Redesigning a nanobody against a DUF2262 protein

The target is a DUF2262 domain-containing protein from Gammaproteobacteria, and the binder is a nanobody. All structures and binding effects described here are inferred by computation, not observed in experiments.

Target sequence: MYADVLDRLTQCVRRDGKPDGGLEGKFDFQGEEVSVAVDPDDEEWDVILWRAKEVLSKLELYERKAKEKILQDCFSSYNDDWRQQDEPVLTEDQFLQRIKLVHIWFLGVDGVDFMYSDGGMFGGHSLISQSFDGENFTYVQMYG

Starting nanobody: EVQLVESGGGLVQAGGSLRLSCVASGIIGFPLYLAWYRQPPGNERDWVATIRYEKIKYADSVKGRFTVSRDNAKNTLYLQMNSLEPEDTATYYCWDRRAEIWGQGTLVTVSS

Predicted structure:
């Protein structure tokens, strides 16, 4: 179902209008529009699209894995450091309910990034859960 | 907002060395998908090197002479340039692939 977006990809263009060598698309996930980009990183297109198809065909599994890493790395930091004194301490479920998937980036055969909005928890920074083997999410970065 | 600031450029004689720095701000954690590009006077930007997590790639024209490294605690990407030639004269830019943001650049001039 979600992997059907791969049949509708269009060429990525940079802000200056030039092609950047990647492909992009959009699809609906849990009532929200999610964008996806696929960058071959000098790999063969059929190999990297296989990765994208695998992940998108099991998107709920991979999204759960990506969120679990965000929880592991960011949950206590929110409650202990980012939260204002007048804001309630969140449970894990409340924390996870605030973040929403907004973008997926496939970078070569090994790179998979799931980007989340922060739900107001981290000053408007995006939360990026990252895989470098295409299966396990091992790093979280905040951007913005 | 993500911002990149390059520094370390200057005038150097052929055969010399320089180290460029790119400091990233607006990122919590270390930058994972950064690249160096250069723009020779009157020309388009050319790719120099990419670092993606632990994977580093170089343009053929700089292999063996240029080395990318990073300091994760300082959110800083480095480009060590050795055995410089006049053809390396350019404005060098740091680029964040994910944010699609360029730094302002730092000029390197290699004289004969």
């Amino acid at each position: 179902m979600y992997a059907d977006v791969l049949d509708r990809l269009t060429q990525c263009v940079r802000r200056d209008g030039k092609p950047d060598g990647g492909l992009e698309g959009k699809f609906d996930f849990q009532g929200e529009e999610v964008s996806v980009a696929v960058d071959p990183d000098d790999e063969e297109w059929d190999v990297i699209l296989w990765r994208a198809k695998e992940v998108l065909s099991k998107l709920e599994l991979y999204e759960r894995k990506a969120k679990e890493k965000i929880l592991q790395d960011c949950f206590s930091s929110y409650n202990d450091d980012w939260r204002q004194q007048d804001e309630p301490v969140l449970t894990e479920d409340q924390f996870l309910q605030r973040i929403k998937l907004v973008h997926i980036w496939f970078l070569g055969v090994d790179g998979v990034d799931f980007m989340y909005s922060d739900g107001g928890m981290f000053g408007g920074h995006s939360l990026i859960s990252q895989s470098f083997d295409g299966e396990n999410f091992t790093y979280v970065q905040m951007y913005g | 907002e993500v911002q990149l600031v390059e520094s370390g450029g200057g005038l150097v004689q052929a055969g010399g060395s320089l180290r460029l720095s790119c400091v990233a701000s607006g990122i919590i954690g270390f930058p994972l998908y950064l690249a160096w590009y250069r723009q020779p006077p009157g020309n388009e930007r050319d790719w120099v090197a990419t670092i993606r997590y632990e994977k580093i790639k170089y343009a053929d024209s700089v292999k063996g002479r240029f080395t990318v490294s990073r300091d994760n605690a300082k959110n800083t990407l480095y480009l060590q340039m050795n055995s410089l030639e006049p053809e390396d004269t350019a404005t060098y830019y740091c680029w964040d692939r994910r944010a699609e943001i360029w730094g302002q650049g730092t000029l390197v001039t290699v004289s004969s």

Residues are numbered sequentially along each chain, not by an antibody scheme.

The starting design uses all three binding loops. CDR1 lies along the target's C-terminal strand, with Ile28 against target Trp82, His125 and Met142. In CDR2, Arg52 and Lys57 form salt bridges to the target loop carrying Asp41 and Asp42. In CDR3, Arg97 and Arg98 both rest on target Trp105 and pair with nearby aspartates. Each mutant is made from, and compared with, the best design so far, called the parent.

1. G26L/F30G/K57E alters two loops. In the parent, Gly26 grazes target Gly144, the Phe30 backbone hydrogen-bonds to target Tyr139 and Gln141, and Lys57 pairs with target Asp41 and Asp42. By the model, the mutant is less likely to bind, and it is dropped. It cannot be placed reliably, so its contacts are unknown. A glutamate facing two aspartates would plausibly be repelled, but the other edits may share the blame.

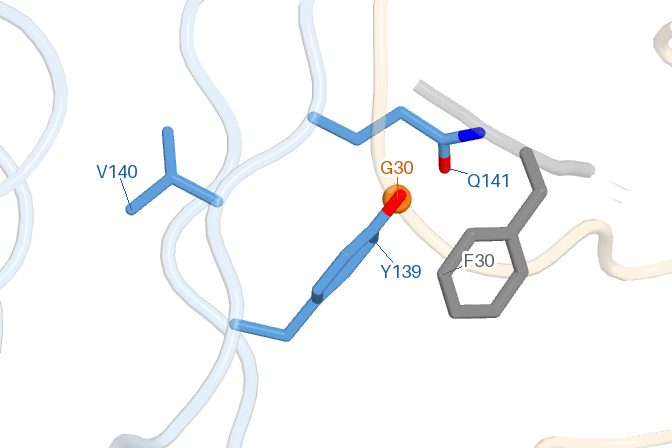
F30G laid onto the parent's pose, with the old side chain in gray, the new residue in orange, and target Tyr139, Val140 and Gln141 in blue. Dashes in these pictures mark polar contacts in a single prediction; the text follows the consensus of the predictions, so the two can differ.

2. F30M changes only Phe30, whose backbone bonds to target Tyr139 and Gln141. The predicted chance of binding is about the same, so the parent stays. Met30 keeps the bond to Gln141, though not the one to Tyr139. Because this position makes contact through its main chain, the ring is probably dispensable.

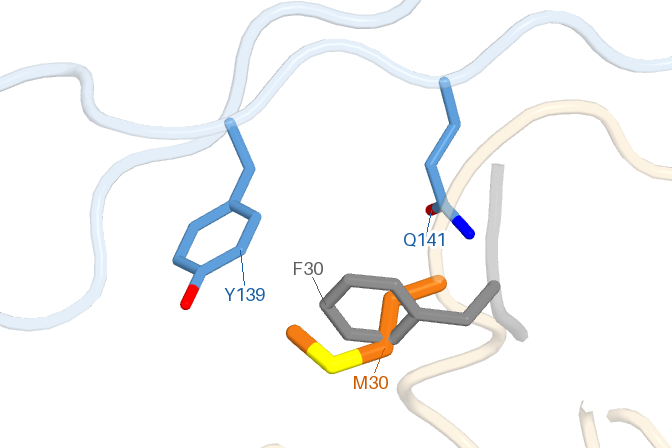
F30M beside target Tyr139 and Gln141.

3. G26W/P31A/R52Y replaces two residues that only brush the target, along with Arg52, which pairs with target Asp41 and contacts Leu107. The model finds this mutant about as likely to bind as the parent, and it is not kept. Trp26 lies against target His125 and forms a backbone bond with Gly144, while Ala31 remains marginal. Tyr52 settles against target Leu107, Gly111 and Phe132. The added packing may offset the lost salt bridge.

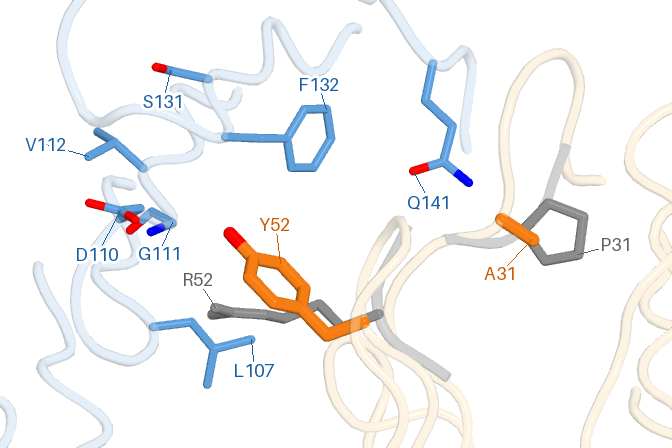
R52Y and P31A with target residues including Leu107, Gly111, Phe132 and Gln141.

4. D96N removes the charge from a CDR3 aspartate that hydrogen-bonds to target Tyr143. Binding becomes less likely in the model, and Asp96 stays. No dependable pose emerges to explain why. Asparagine is nearly the same size, so the carboxylate itself may matter, as a stronger hydrogen-bond acceptor or as a support for the loop's shape.

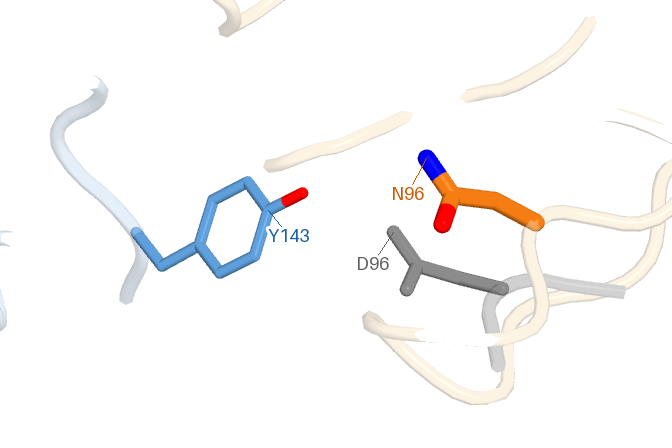
D96N next to target Tyr143.

5. I28F/Y53K/R98Y edits every loop. Ile28 touches target Trp82, His125 and Met142, and Tyr53 touches target Phe132. Arg98 lies across target Trp105, Ile128 and Tyr143, with a salt bridge to Asp113 and a hydrogen bond to Gln141. This mutant is more likely to bind, by the model, and becomes the parent. Phe28 and Lys53 keep their predecessors' partners, while Tyr98 retains the packing and hydrogen-bonds to target Asp113 and Gln130. The binder's Arg52 also switches its salt bridge from target Asp41 to Asp113. Tyrosine seems suited to a patch mixing hydrophobic and polar groups, although no edit can be credited alone.

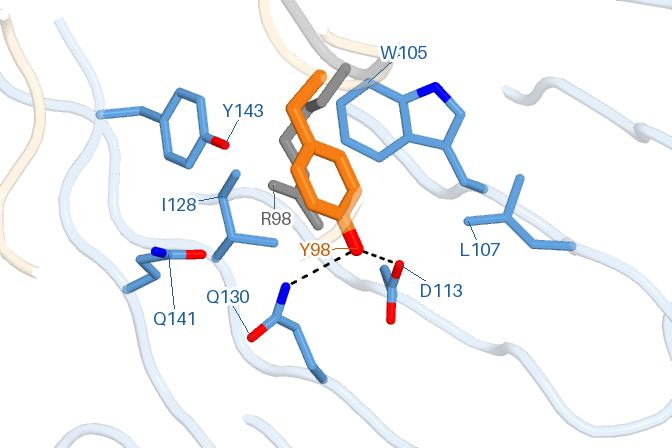
R98Y among target Trp105, Asp113, Ile128, Gln130 and Tyr143.

6. G26D adds an acidic side chain to Gly26, which in this parent shares a backbone hydrogen bond with target Gly144. The model rates the mutant far more likely to bind, and the edit is carried forward. Asp26 itself makes no lasting contact, but the nanobody shifts. Its Phe28 backbone now bonds to target Gly144 instead of Met142, its Pro31 meets target Tyr143, and its Leu32 and Tyr33 gain hydrogen bonds to target Gln141 and Asp39, respectively. The benefit looks indirect, perhaps because replacing a flexible glycine changes how CDR1 lies.

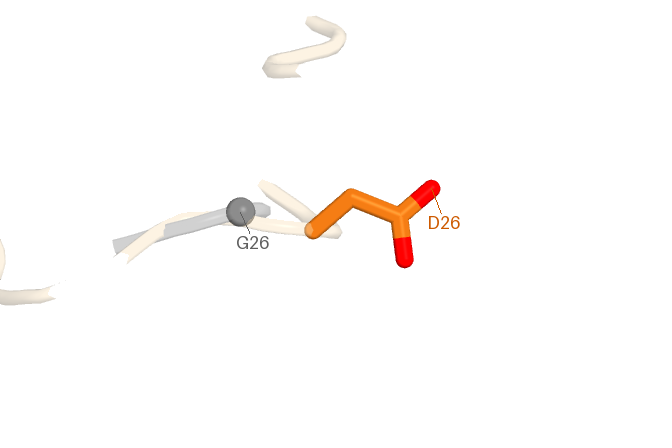
G26D with the earlier binder laid onto the new pose, and no target residue near enough to draw.

7. F28N puts a small amide in place of the ring that contacts target Trp82, His125, Met142 and Gly144. The result is far less likely to bind, according to the model, and is discarded. Asn28 holds on to His125 alone, and the backbone bond to Gly144 disappears. A short polar side chain probably cannot cover this largely hydrophobic patch.

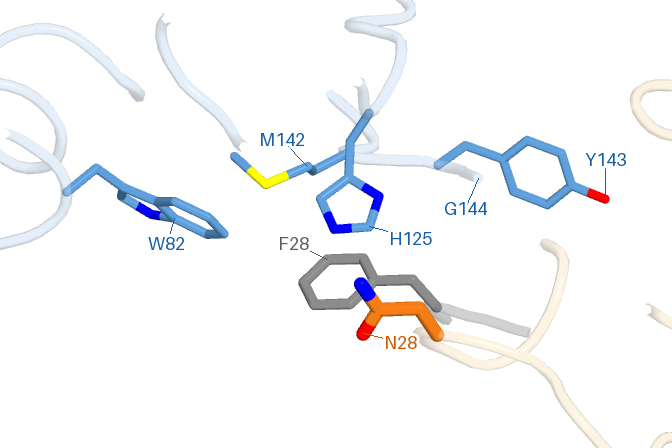
F28N with target Trp82, His125, Met142 and Gly144.

8. F28G removes the same ring from target Trp82, His125 and Met142, leaving no side chain. Modelled binding is again far less likely, so Phe28 remains. Gly28 has no stable contact, and the binder's Leu32 loses its backbone bond to target Gln141. Emptying the site probably loosens the neighbouring loop too.

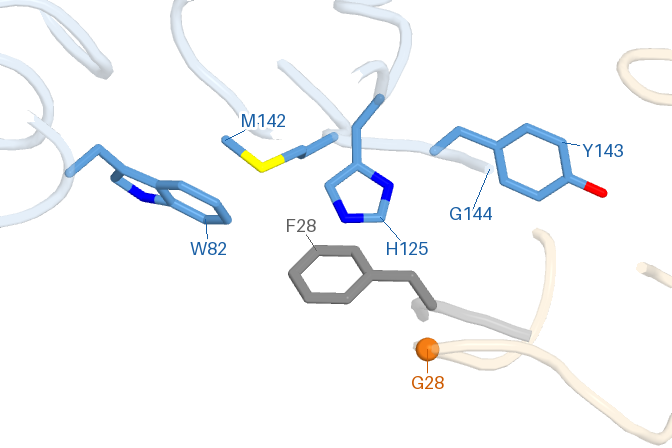
F28G with target Trp82, His125, Met142 and Gly144.

9. R52F/K53M/D96S replaces three charged residues. Arg52 now lies against target Leu107, Gly111 and Phe132, pairs with Asp113 and bonds to the backbones of Val112 and Ser131. Lys53 touches target Phe132, and Asp96 bonds to target Tyr143. The model makes this mutant far less likely to bind, and the parent stands. There is no trustworthy pose to inspect. Losing the polar network of Arg52 is a plausible cause, as is losing Asp96, given mutant 4, but the effects cannot be separated.

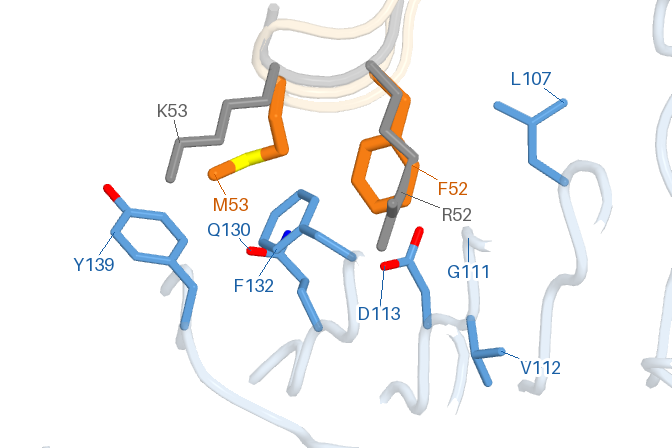
R52F and K53M laid onto the parent's pose, near target Leu107, Asp113 and Phe132.

10. F28Y adds a hydroxyl to the ring seated against target Trp82, His125 and Met142. By the model, binding is far less likely, and the edit is rejected. Tyr28 keeps those three partners and the backbone bond to target Gly144, so local contacts explain little. However, the pose moves, taking binder Trp47 off target Pro40 and Asp41, and binder Thr50 off target Leu107. Making room for the hydroxyl may cost packing elsewhere.

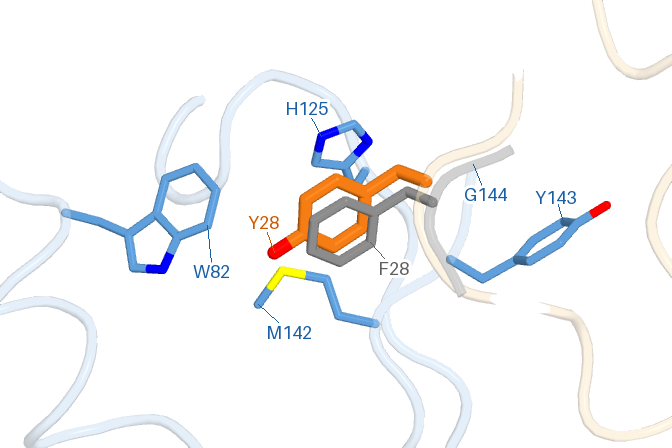
F28Y against target Trp82, His125, Met142 and Gly144.

11. F30V puts a small branched side chain on Phe30, whose backbone bonds to target Gln141. The mutant is predicted to be more likely to bind and takes over as parent. Val30 keeps that bond, while binder Leu32 and Ala99 lose contacts, so the interface does not account for the gain. Valine's preference for an extended backbone may help shape the loop, a preference that methionine has less strongly.

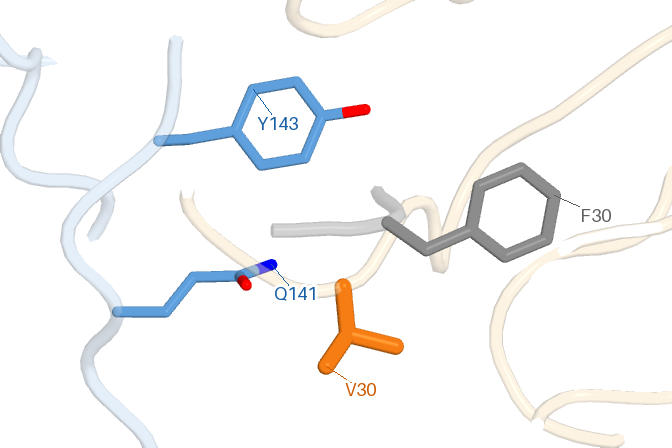
F30V near target Gln141 and Tyr143.

12. F28M/D96S/R97G changes the ring beside target Trp82, the aspartate bonded to target Tyr143, and the arginine that rests on target Trp105 and pairs with Asp39. This combination is far less likely to bind in the model and is set aside. Its placement is too uncertain to read contacts from. Each edit removes an interacting group, so any or all could be responsible.

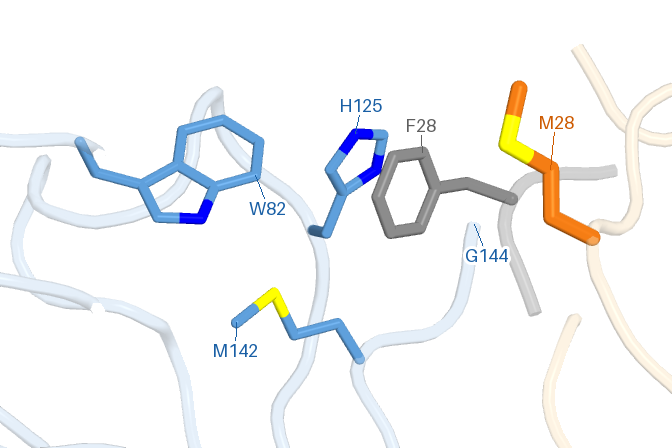
F28M laid onto the parent's pose, with target Trp82, His125, Met142 and Gly144.

13. G29M gives a long side chain to a glycine that only skims target Gln141, Met142 and Tyr143. The computed likelihood of binding falls sharply, and Gly29 is retained. Met29 reaches target Met142, but the binder's Thr50, Lys63 and Glu100 lose their packing against target Leu107, Asp42 and Trp105, respectively. Glycine may allow a loop shape or close approach that the wider interface depends on.

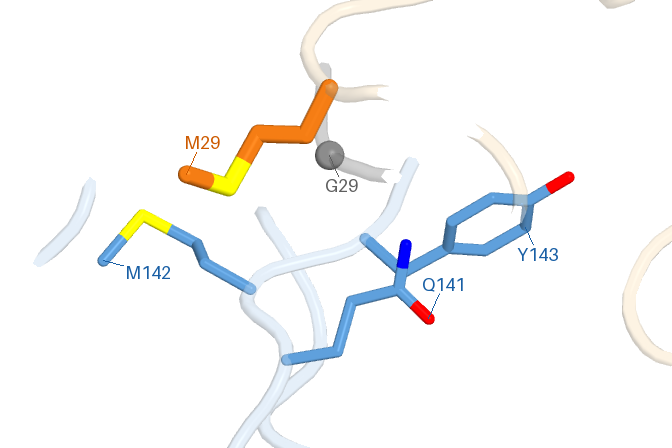
G29M alongside target Gln141, Met142 and Tyr143.

14. R52L replaces the arginine that pairs with target Asp113 and bonds to the backbones of target Val112 and Ser131. The model judges the mutant far less likely to bind, so the parent is unchanged. Leu52 touches only target Asp41 and Leu107, the pose shifts, and binder Phe28 loses its backbone bond to target Gly144. Leucine probably lacks both the polar groups and the reach for this site. Tyrosine, tolerated alongside other edits in mutant 3, did reach target Gly111 and Phe132, and it replaced an arginine not yet paired with Asp113.

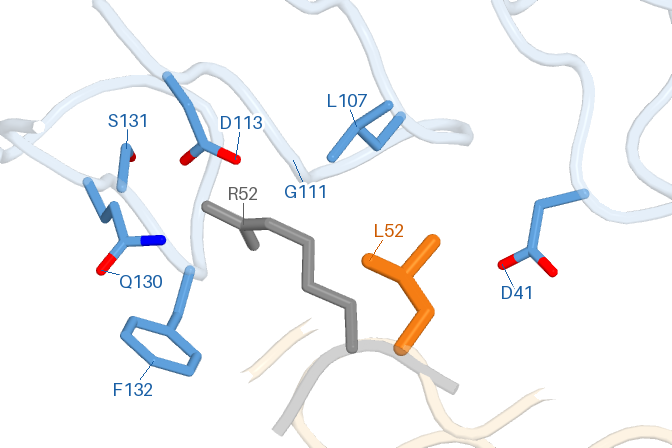
R52L with target Asp41, Leu107, Asp113, Ser131 and Phe132.

15. R97L puts a hydrophobic side chain where Arg97 rests on target Trp105 and pairs with Asp39. Binding is far less likely, by the model, and the edit is not adopted. Leu97 contacts target Trp105 and Leu107 but cannot form the salt bridge. The nanobody moves, and its Tyr33 also loses its hydrogen bond to Asp39. Extra hydrophobic contact apparently does not replace charge pairing here.

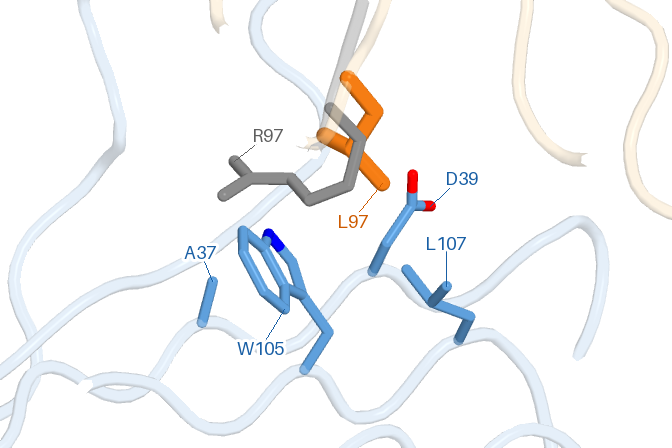
R97L with target Ala37, Asp39, Trp105 and Leu107.

The best design overall is mutant 11, which carries G26D/I28F/F30V/Y53K/R98Y. By the model, it is far more likely to bind than the starting nanobody, and its interface is predicted with confidence.

Final nanobody: EVQLVESGGGLVQAGGSLRLSCVASDIFGVPLYLAWYRQPPGNERDWVATIRKEKIKYADSVKGRFTVSRDNAKNTLYLQMNSLEPEDTATYYCWDRYAEIWGQGTLVTVSS

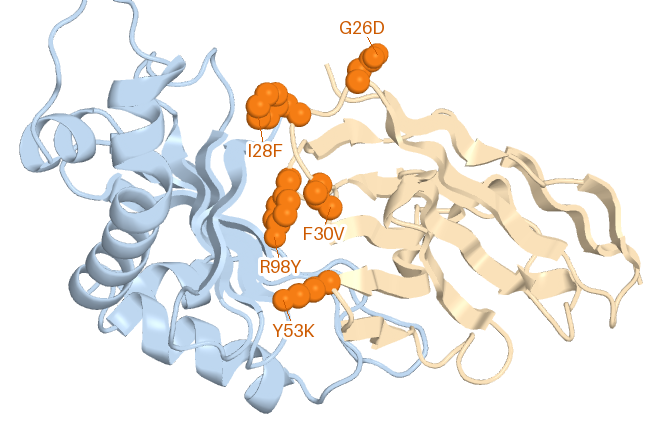
The final complex, with the target in pale blue, the nanobody in pale orange and the side chains that differ from the start as orange spheres.

The predictions favor a binder that covers the hydrophobic residues on this target's strands while giving the nearby aspartates polar partners. In CDR1, they favor phenylalanine at position 28 against target Trp82, His125 and Met142, with backbone hydrogen bonds to the target's C-terminal stretch. Asp26, Gly29 and Val30 are preferred around it, probably for the shape they give the loop.

In CDR2, they favor Arg52 reaching target Asp113 and the adjacent backbone, and the final pose also has Lys55 and Lys57 paired with target Asp110 and Asp41. In CDR3, they favor Asp96 at target Tyr143 and Arg97 at target Asp39 and Trp105. Tyr98 combines packing with hydrogen bonds to target Asp113 and Gln130, though it is never tested alone.

The changes to avoid, by the model, are a small or polar residue at binder position 28 (even tyrosine), bulk at 29, loss of the carboxylate at 96, and leucine in place of the arginine at 52 or 97.